The target is a C-type cytochrome from a species of Carboxylicivirga, and the sequence used here may be just one domain of the protein. The binding site is a mostly helical surface, with a small hydrophobic patch set among charged and polar side chains and acidic loop residues at its edges.

Target sequence: MLMLSIVLMSFTQEKKPWDIPAKYKAMTNPQSADDADMIKIGKMNYSRHCKSCHGNIGQGNGPKARSIDADLGDFTTAEFQAQKDGVIYYQSFIGRDEMPNFEKKIPDDEDRWAIVTYMRTLKK

The binder was a 113-residue nanobody.

Starting sequence: DVQLVESGGGLVQPGGSLRLSCAASESISGINYLAWYRQGPGEQRELVAVISKSGNPLYADSVKGRFTISRDNAKNMVYLLMSNLRPEDTAVYYCNRVRGGPWGQGTQVTVSS

Backbone model:
Amino acid sequence: MLMLSIVLMSFTQEKKPWDIPAKYKAMTNPQSADDADMIKIGKMNYSRHCKSCHGNIGQGNGPKARSIDADLGDFTTAEFQAQKDGVIYYQSFIGRDEMPNFEKKIPDDEDRWAIVTYMRTLKK
Amino acid sequence: DVQLVESGGGLVQPGGSLRLSCAASESISGINYLAWYRQGPGEQRELVAVISKSGNPLYADSVKGRFTISRDNAKNMVYLLMSNLRPEDTAVYYCNRVRGGPWGQGTQVTVSS
């Protein structure tokens, strides 16, 4: 039983599960979901940094998507939109593997949160 | 509220260039998003370019690659360098902070042959 737990842990360590520090899981977006100005700022930042891989509306179908050997996800789904703000923040800006860290390219936290605010508008 | 006064508009031929200036009445160093907007005839005012206090510029798709926003916090100035101008760029251009503030008079840009 205990040996199986260790072996299963090795087999279940696929690249899909995220290891997100508790401080990020606890974060909430300080911007209102209907802040039209932040939605515009977020869309402009998304177009600059995210659209080439994730596509015009976040479906993972951008022009660079074919060269990415990873699941880009679909921001329009209920499953994606059910994630907490801090989870989306970490995945978007801290990243892992083929989703690179964007902290240097987007150094202003207000810009990062504006992207999250915009991504919330992509739900179906 | 900070008062922002636009200048530098004019009549220019297609393909030409123009530099807009925005003079602030107070220090802008603490204001995060400063922006240029424009309003064409019979249209709503639209966001054209934004610059953060860290100097990160953002552009509407319609002007990307042709317009350059910059800010000089020491001089309390915001600029919009417009190049390769097109007739659809004809508008009154306004400078403001993104999070509200009084609108100035604007400066007219007319792109016409």

Residues are numbered sequentially along each chain, not by an antibody scheme. All structures and binding outcomes here were estimated by computation, and none has been measured.

In the starting model, the nanobody's Y33, in CDR1, lay against the target's M38, I41, E110 and D111 and hydrogen-bonded to D111, while its neighbor N32 bonded to target E110. Binder residues L47, V50 and L58 gathered around the target's M44, and N56 and the backbone of P57, both in CDR2, bonded to target R48. From CDR3, V98 rested on target D37 and I41, and R99 formed a salt bridge with target D35. Each candidate made one mutation in the nanobody and was compared with the current lead, which at first was this starting design.

N32S, in CDR1, came out about level in the prediction. Serine kept the hydrogen bond that asparagine had made to the target's E110, and the backbone of binder S54 picked up one to target D108. A smaller polar side chain could apparently do the same job, but it offered no advantage and was not kept.

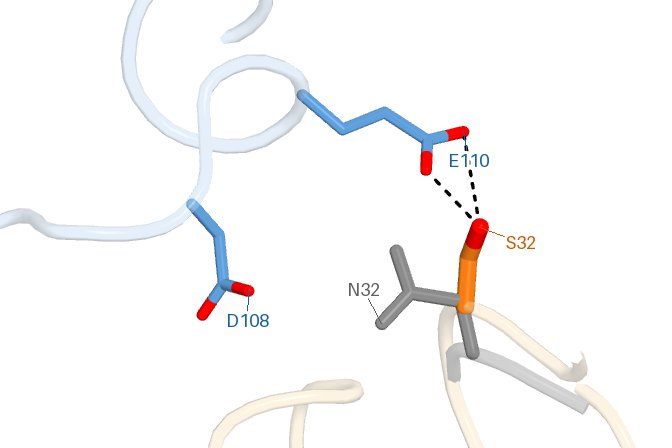
N32S beside target D108 and E110, with the old side chain in gray, the new one in orange and the target's residues in blue. Here and below, any dashes link polar atoms that lie close in one sampled model; some don't hold up in repeat predictions, and the text doesn't count them.

Y33G, one position along, left the nanobody less likely to bind, by the model. Tyrosine had covered the target's M38, I41, E110 and D111 and bonded to both the side chain and the backbone of D111. Glycine held no steady contact, and binder V98 also came away from target D37. Removing the ring probably emptied a space that linked the hydrophobic and acidic parts of the site.

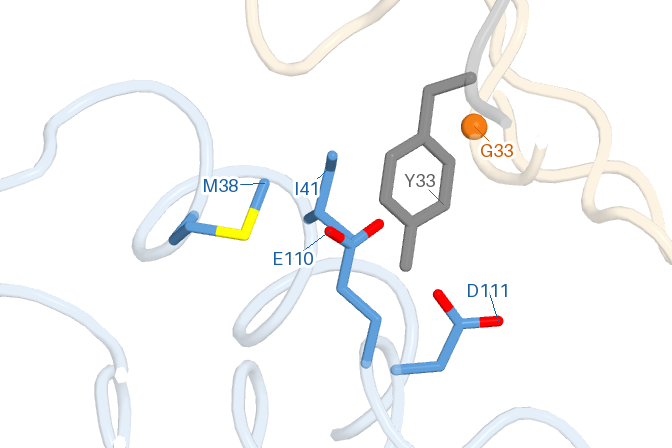
Y33G with target residues M38, I41, E110 and D111.

Y59L, at the far end of CDR2, made no real difference to the prediction. Both tyrosine and leucine only grazed the target's M44. A hydrogen bond appeared between binder K64 and target S47, but it brought no evident benefit, and the current lead stood.

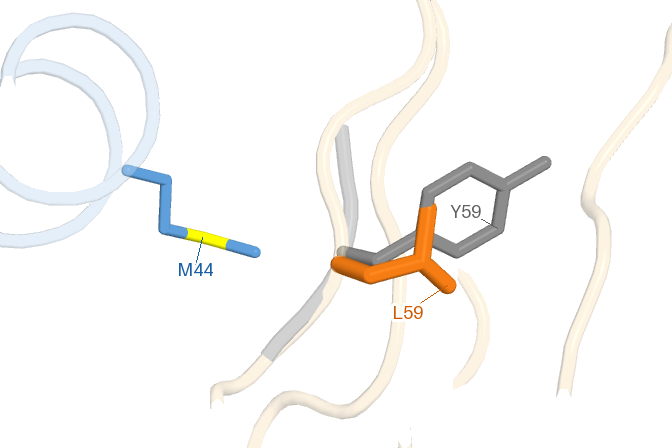
Y59L next to the target's M44.

With S52G, also in CDR2, the nanobody was about as likely to bind as before, by the model. Serine had only brushed the target's D108, so glycine gave up little by losing that contact. Elsewhere, binder N32 settled against target E110.

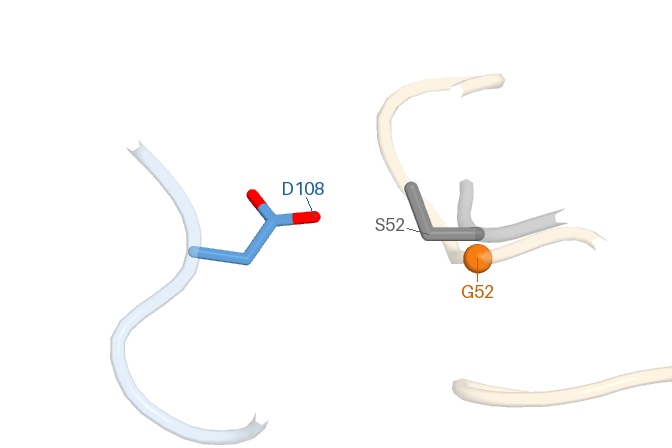
S52G and the nearby target residue D108.

S52V likewise finished even with the current lead in the prediction. Valine came lightly into contact with target D111 as well as D108, but its methyl groups cannot hydrogen-bond to either carboxylate. Binder N56 lost its bond to target R48 without a noticeable cost.

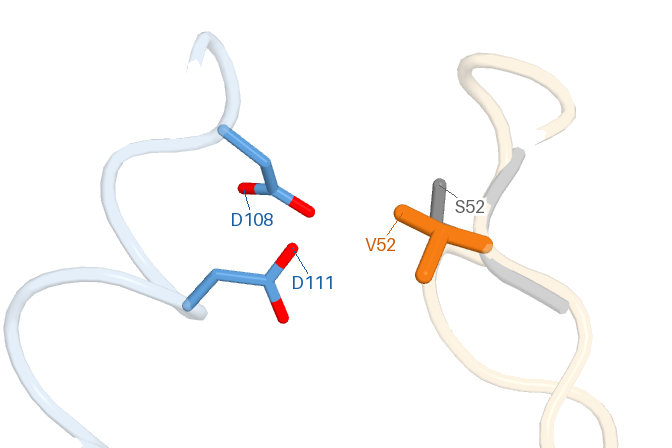
S52V shown with target D108 and D111.

G30S, in CDR1, left the predicted binding essentially unchanged. Neither glycine nor serine made a lasting contact with the target, so the added hydroxyl had no partner across the interface.

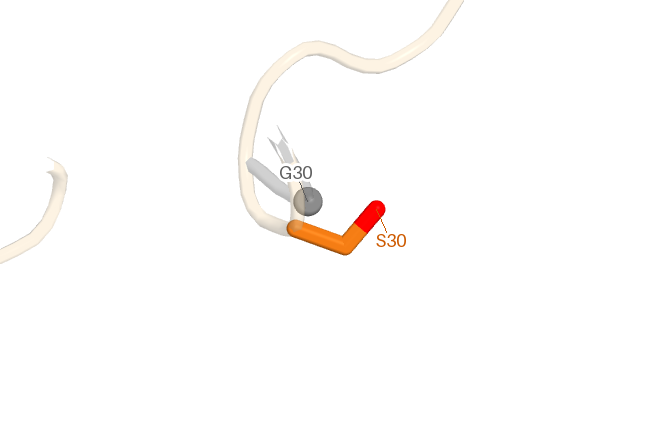
G30S, with no target residue close enough to be drawn.

V50F, in CDR2, came out behind in the prediction. Phenylalanine sat against the same target residues as valine, I41 and M44, and the bond from binder N56 to target R48 disappeared. S52V had lost that bond harmlessly, so it is an unconvincing explanation by itself. The ring may simply have been too bulky for a space that valine already filled.

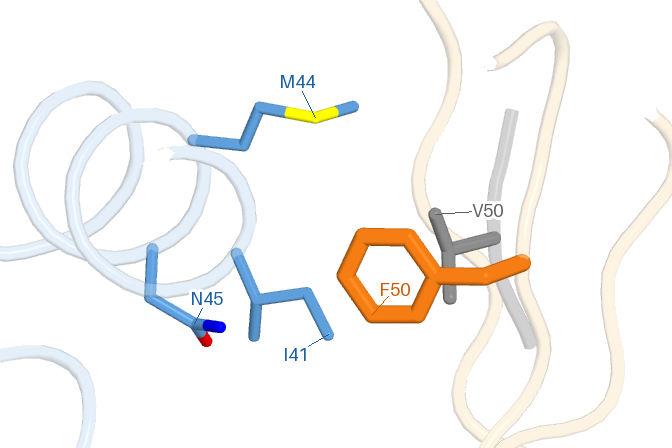
V50F among the target's I41, M44 and N45.

For S52T, the model saw neither gain nor loss. Threonine kept a hydroxyl and added a methyl group, extending serine's faint contact with target D108 to D111. It formed no hydrogen bond to either, perhaps because its hydroxyl sits no farther from the backbone than serine's.

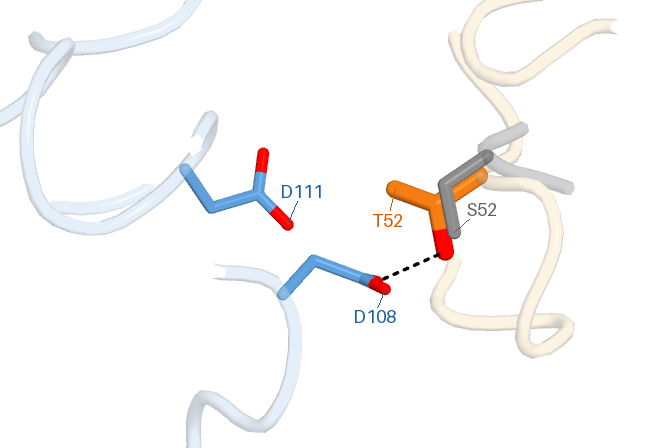
S52T near target residues D108 and D111.

N32L also ran level in the prediction. Leucine traded asparagine's hydrogen bond to the target's E110 for packing against the same residue, which suggests that the bond was not essential in this design. The starting nanobody remained the current lead.

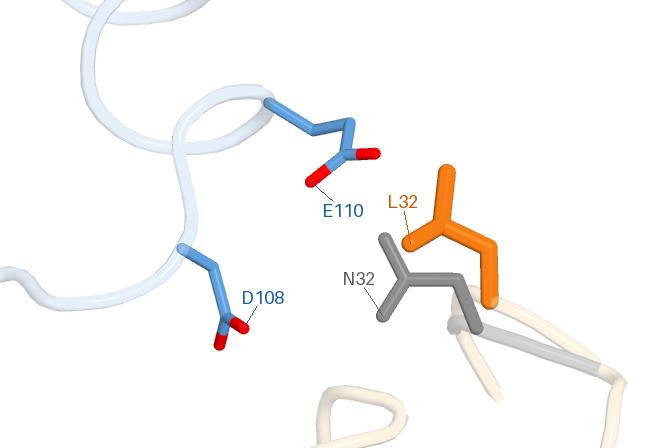
N32L alongside target D108 and E110.

S54Y, in CDR2, came out ahead in the prediction. Serine had made no steady contact, whereas tyrosine reached the target's loop and lay against D108. Across the interface, the nanobody's framework residue Y37 gained a hydrogen bond to target D37, and binder R99 packed against target D35. The broad ring plausibly added contact surface at the rim and helped seat the whole nanobody. This candidate became the current lead, and the following ones carried Y54.

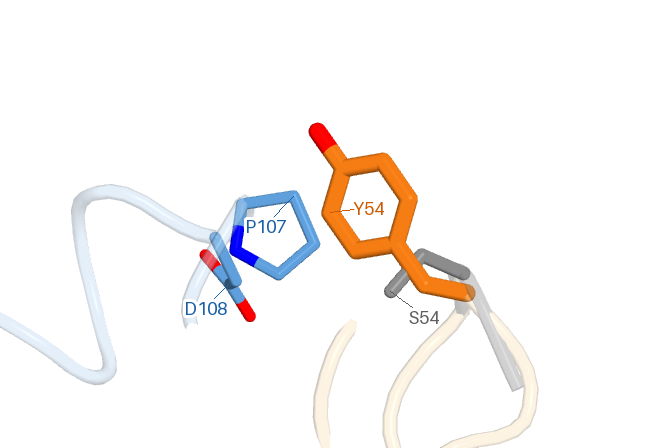
S54Y with the target's loop residues P107 and D108.

Y59V did not shift the prediction appreciably. Valine skimmed the target's M44 just as tyrosine had, consistent with a position too peripheral for side-chain size to matter much.

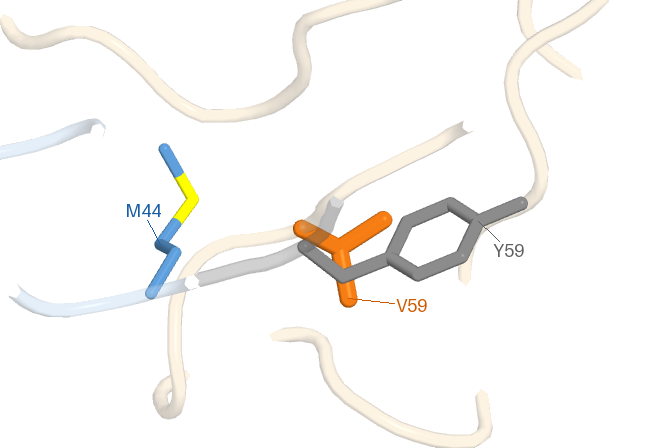
Y59V beside target M44.

N32R made binding less likely, by the model. In the current lead, asparagine hydrogen-bonded to both D108 and E110 of the target. Arginine formed salt bridges with that pair and packed against E110, which looks like a natural match. However, binder Y37 lost its bond to target D37, and binder R99 no longer packed against target D35. Since serine and leucine had been tolerated in the starting design, the longer, charged side chain may have disturbed the fit more than its salt bridges could repay.

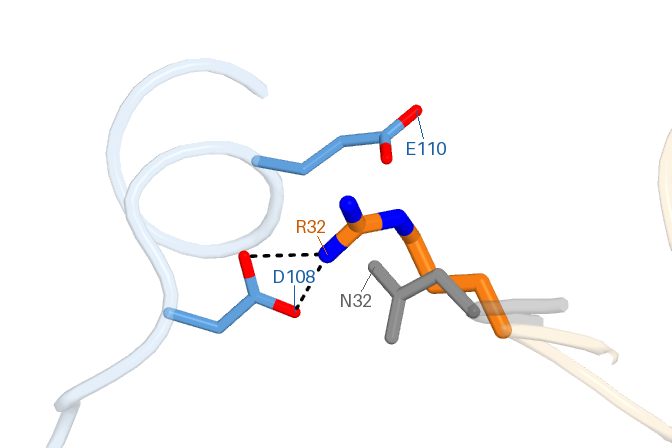
N32R with the target's D108 and E110.

L58Y, in CDR2, fell far behind in the prediction. Leucine had rested on the target's M44 and N45. Tyrosine kept those contacts, reached target R48 and added hydrogen bonds to N45 and D111. Meanwhile, binder L47 lost contact with target M44, and binder R99 lost its packing on target D35. A likely reading is that making room for the ring disrupted the snug arrangement around M44, and that the new bonds could not compensate.

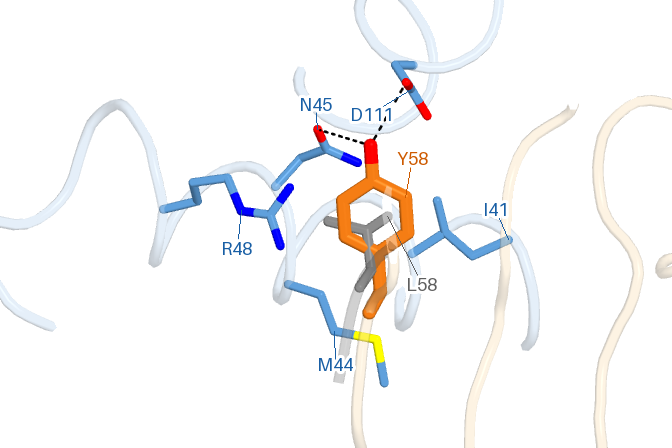
L58Y surrounded by target I41, M44, N45, R48 and D111.

With V98G, in CDR3, the model rated the nanobody less likely to bind. Valine had lain against the target's D37, M38 and I41, while glycine managed only a glancing contact with D37. Neighboring binder R99 also stopped packing against target D35. The mutation probably uncovered part of the hydrophobic patch, and glycine may have loosened the loop as well.

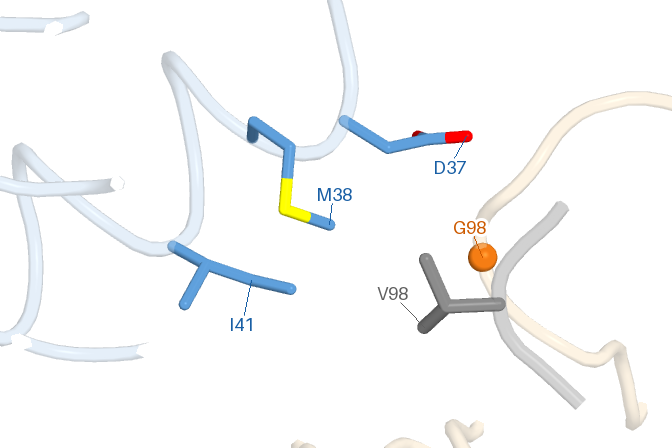
V98G facing target residues D37, M38 and I41.

Y33F came out behind the current lead in the prediction. Phenylalanine preserved the ring's packing on target M38, I41, E110 and D111, but both hydrogen bonds to D111 were gone. Because the two side chains differ only by a hydroxyl, this is good evidence that the ring alone was not enough, and that the polar tip mattered too.

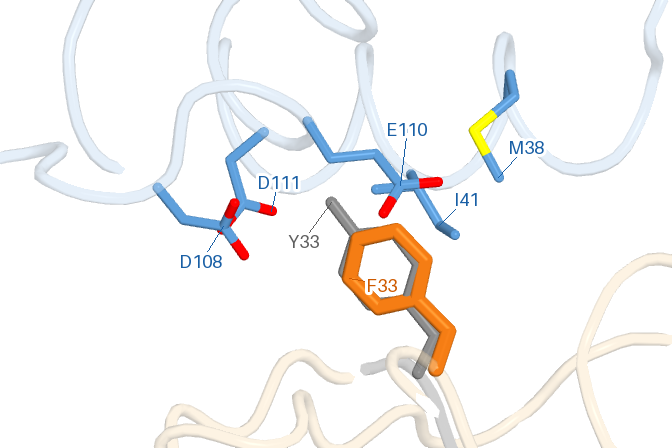
Y33F with the target's M38, I41, D108, E110 and D111.

Y59H was about as likely to bind as the current lead, by the model. Histidine, like the other residues tried here, made only marginal contact with target M44. Binder R99 lost its packing on target D35, which suggests that this loss alone did not explain the setbacks of N32R, L58Y and V98G.

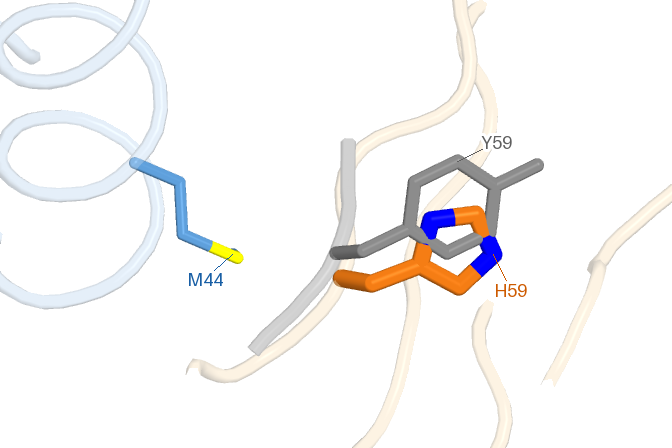
Y59H close to target M44.

L58I finished behind in the prediction. Isoleucine kept leucine's contacts with target M44 and N45 and added I41. Binder D61 gained a salt bridge with target K51, and binder R99 packed against target D37, but binder Y37 lost its hydrogen bond to that aspartate. The contacts do not clearly explain the result. Isoleucine branches closer to the backbone than leucine does, so shape may have mattered here as well as size.

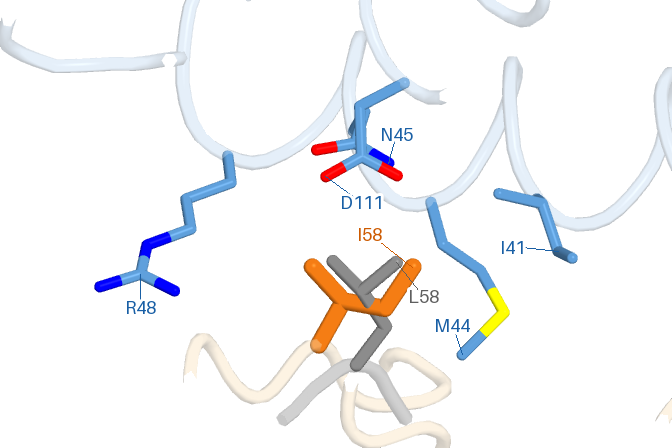
L58I amid target residues I41, M44, N45, R48 and D111.

S52N made the nanobody more likely to bind, by the model. Where serine had hardly reached the target's D108, asparagine hydrogen-bonded to both D108 and D111, and binder Y54 extended its packing to target P107. The amide apparently had the reach and the hydrogen-bond donor that this acidic pair called for, a combination that glycine, valine and threonine lacked, although those were tried before Y54 was in place. The mutation was kept.

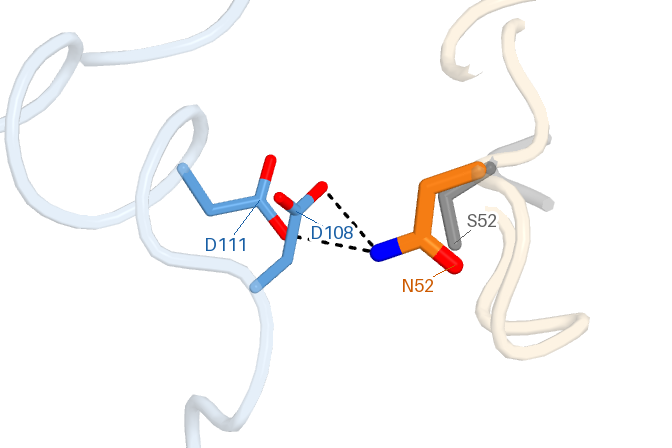
S52N with the target's D108 and D111.

The best design overall was therefore S52N/S54Y. It came out far ahead of the starting nanobody in the prediction, and its interface was modelled with confidence.

Final sequence: DVQLVESGGGLVQPGGSLRLSCAASESISGINYLAWYRQGPGEQRELVAVINKYGNPLYADSVKGRFTISRDNAKNMVYLLMSNLRPEDTAVYYCNRVRGGPWGQGTQVTVSS

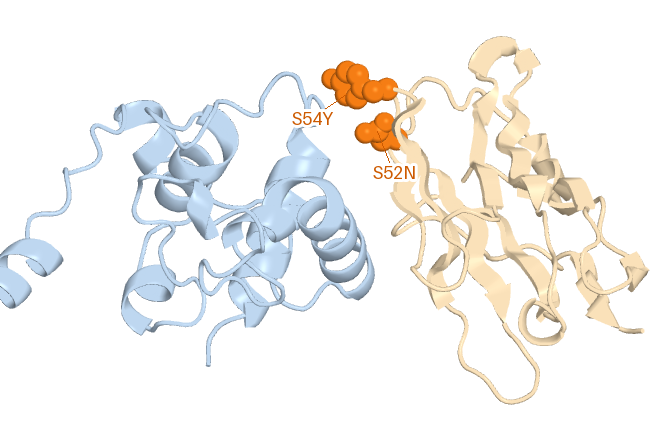
The whole final complex, with the target in pale blue, the nanobody in pale orange and the side chains that differ from the start as orange spheres.

Against this target, the predictions favor a close aliphatic fit over the hydrophobic patch of M38, I41 and M44. Valine at binder positions 50 and 98 and leucine at 58 supplied it, supported by framework L47. Binder position 33 favors tyrosine, with its ring on the patch and its hydroxyl bonded to target D111. Around this core, the final model also had binder Y37 bonded to target D37, the backbone of binder P57 bonded to target R48, and binder R99 in salt bridges with target D35 and E110, though none of those three positions was varied.

At the target's acidic edge, the predictions favor neutral side chains long enough to make contact: asparagine at binder position 52 to bridge D108 and D111, and tyrosine at 54 to lie across P107 and D108. Binder position 32 tolerated asparagine, serine or leucine, and the changes tried at 30 and 59 mattered little. The things to avoid in the nanobody are aromatic rings at 50 or 58, isoleucine at 58, glycine at 33 or 98, loss of the hydroxyl at 33, and arginine at 32. Extra hydrogen bonds and salt bridges did not guarantee a better prediction, and the gains came from extending the interface at its rim while leaving the core residues in place.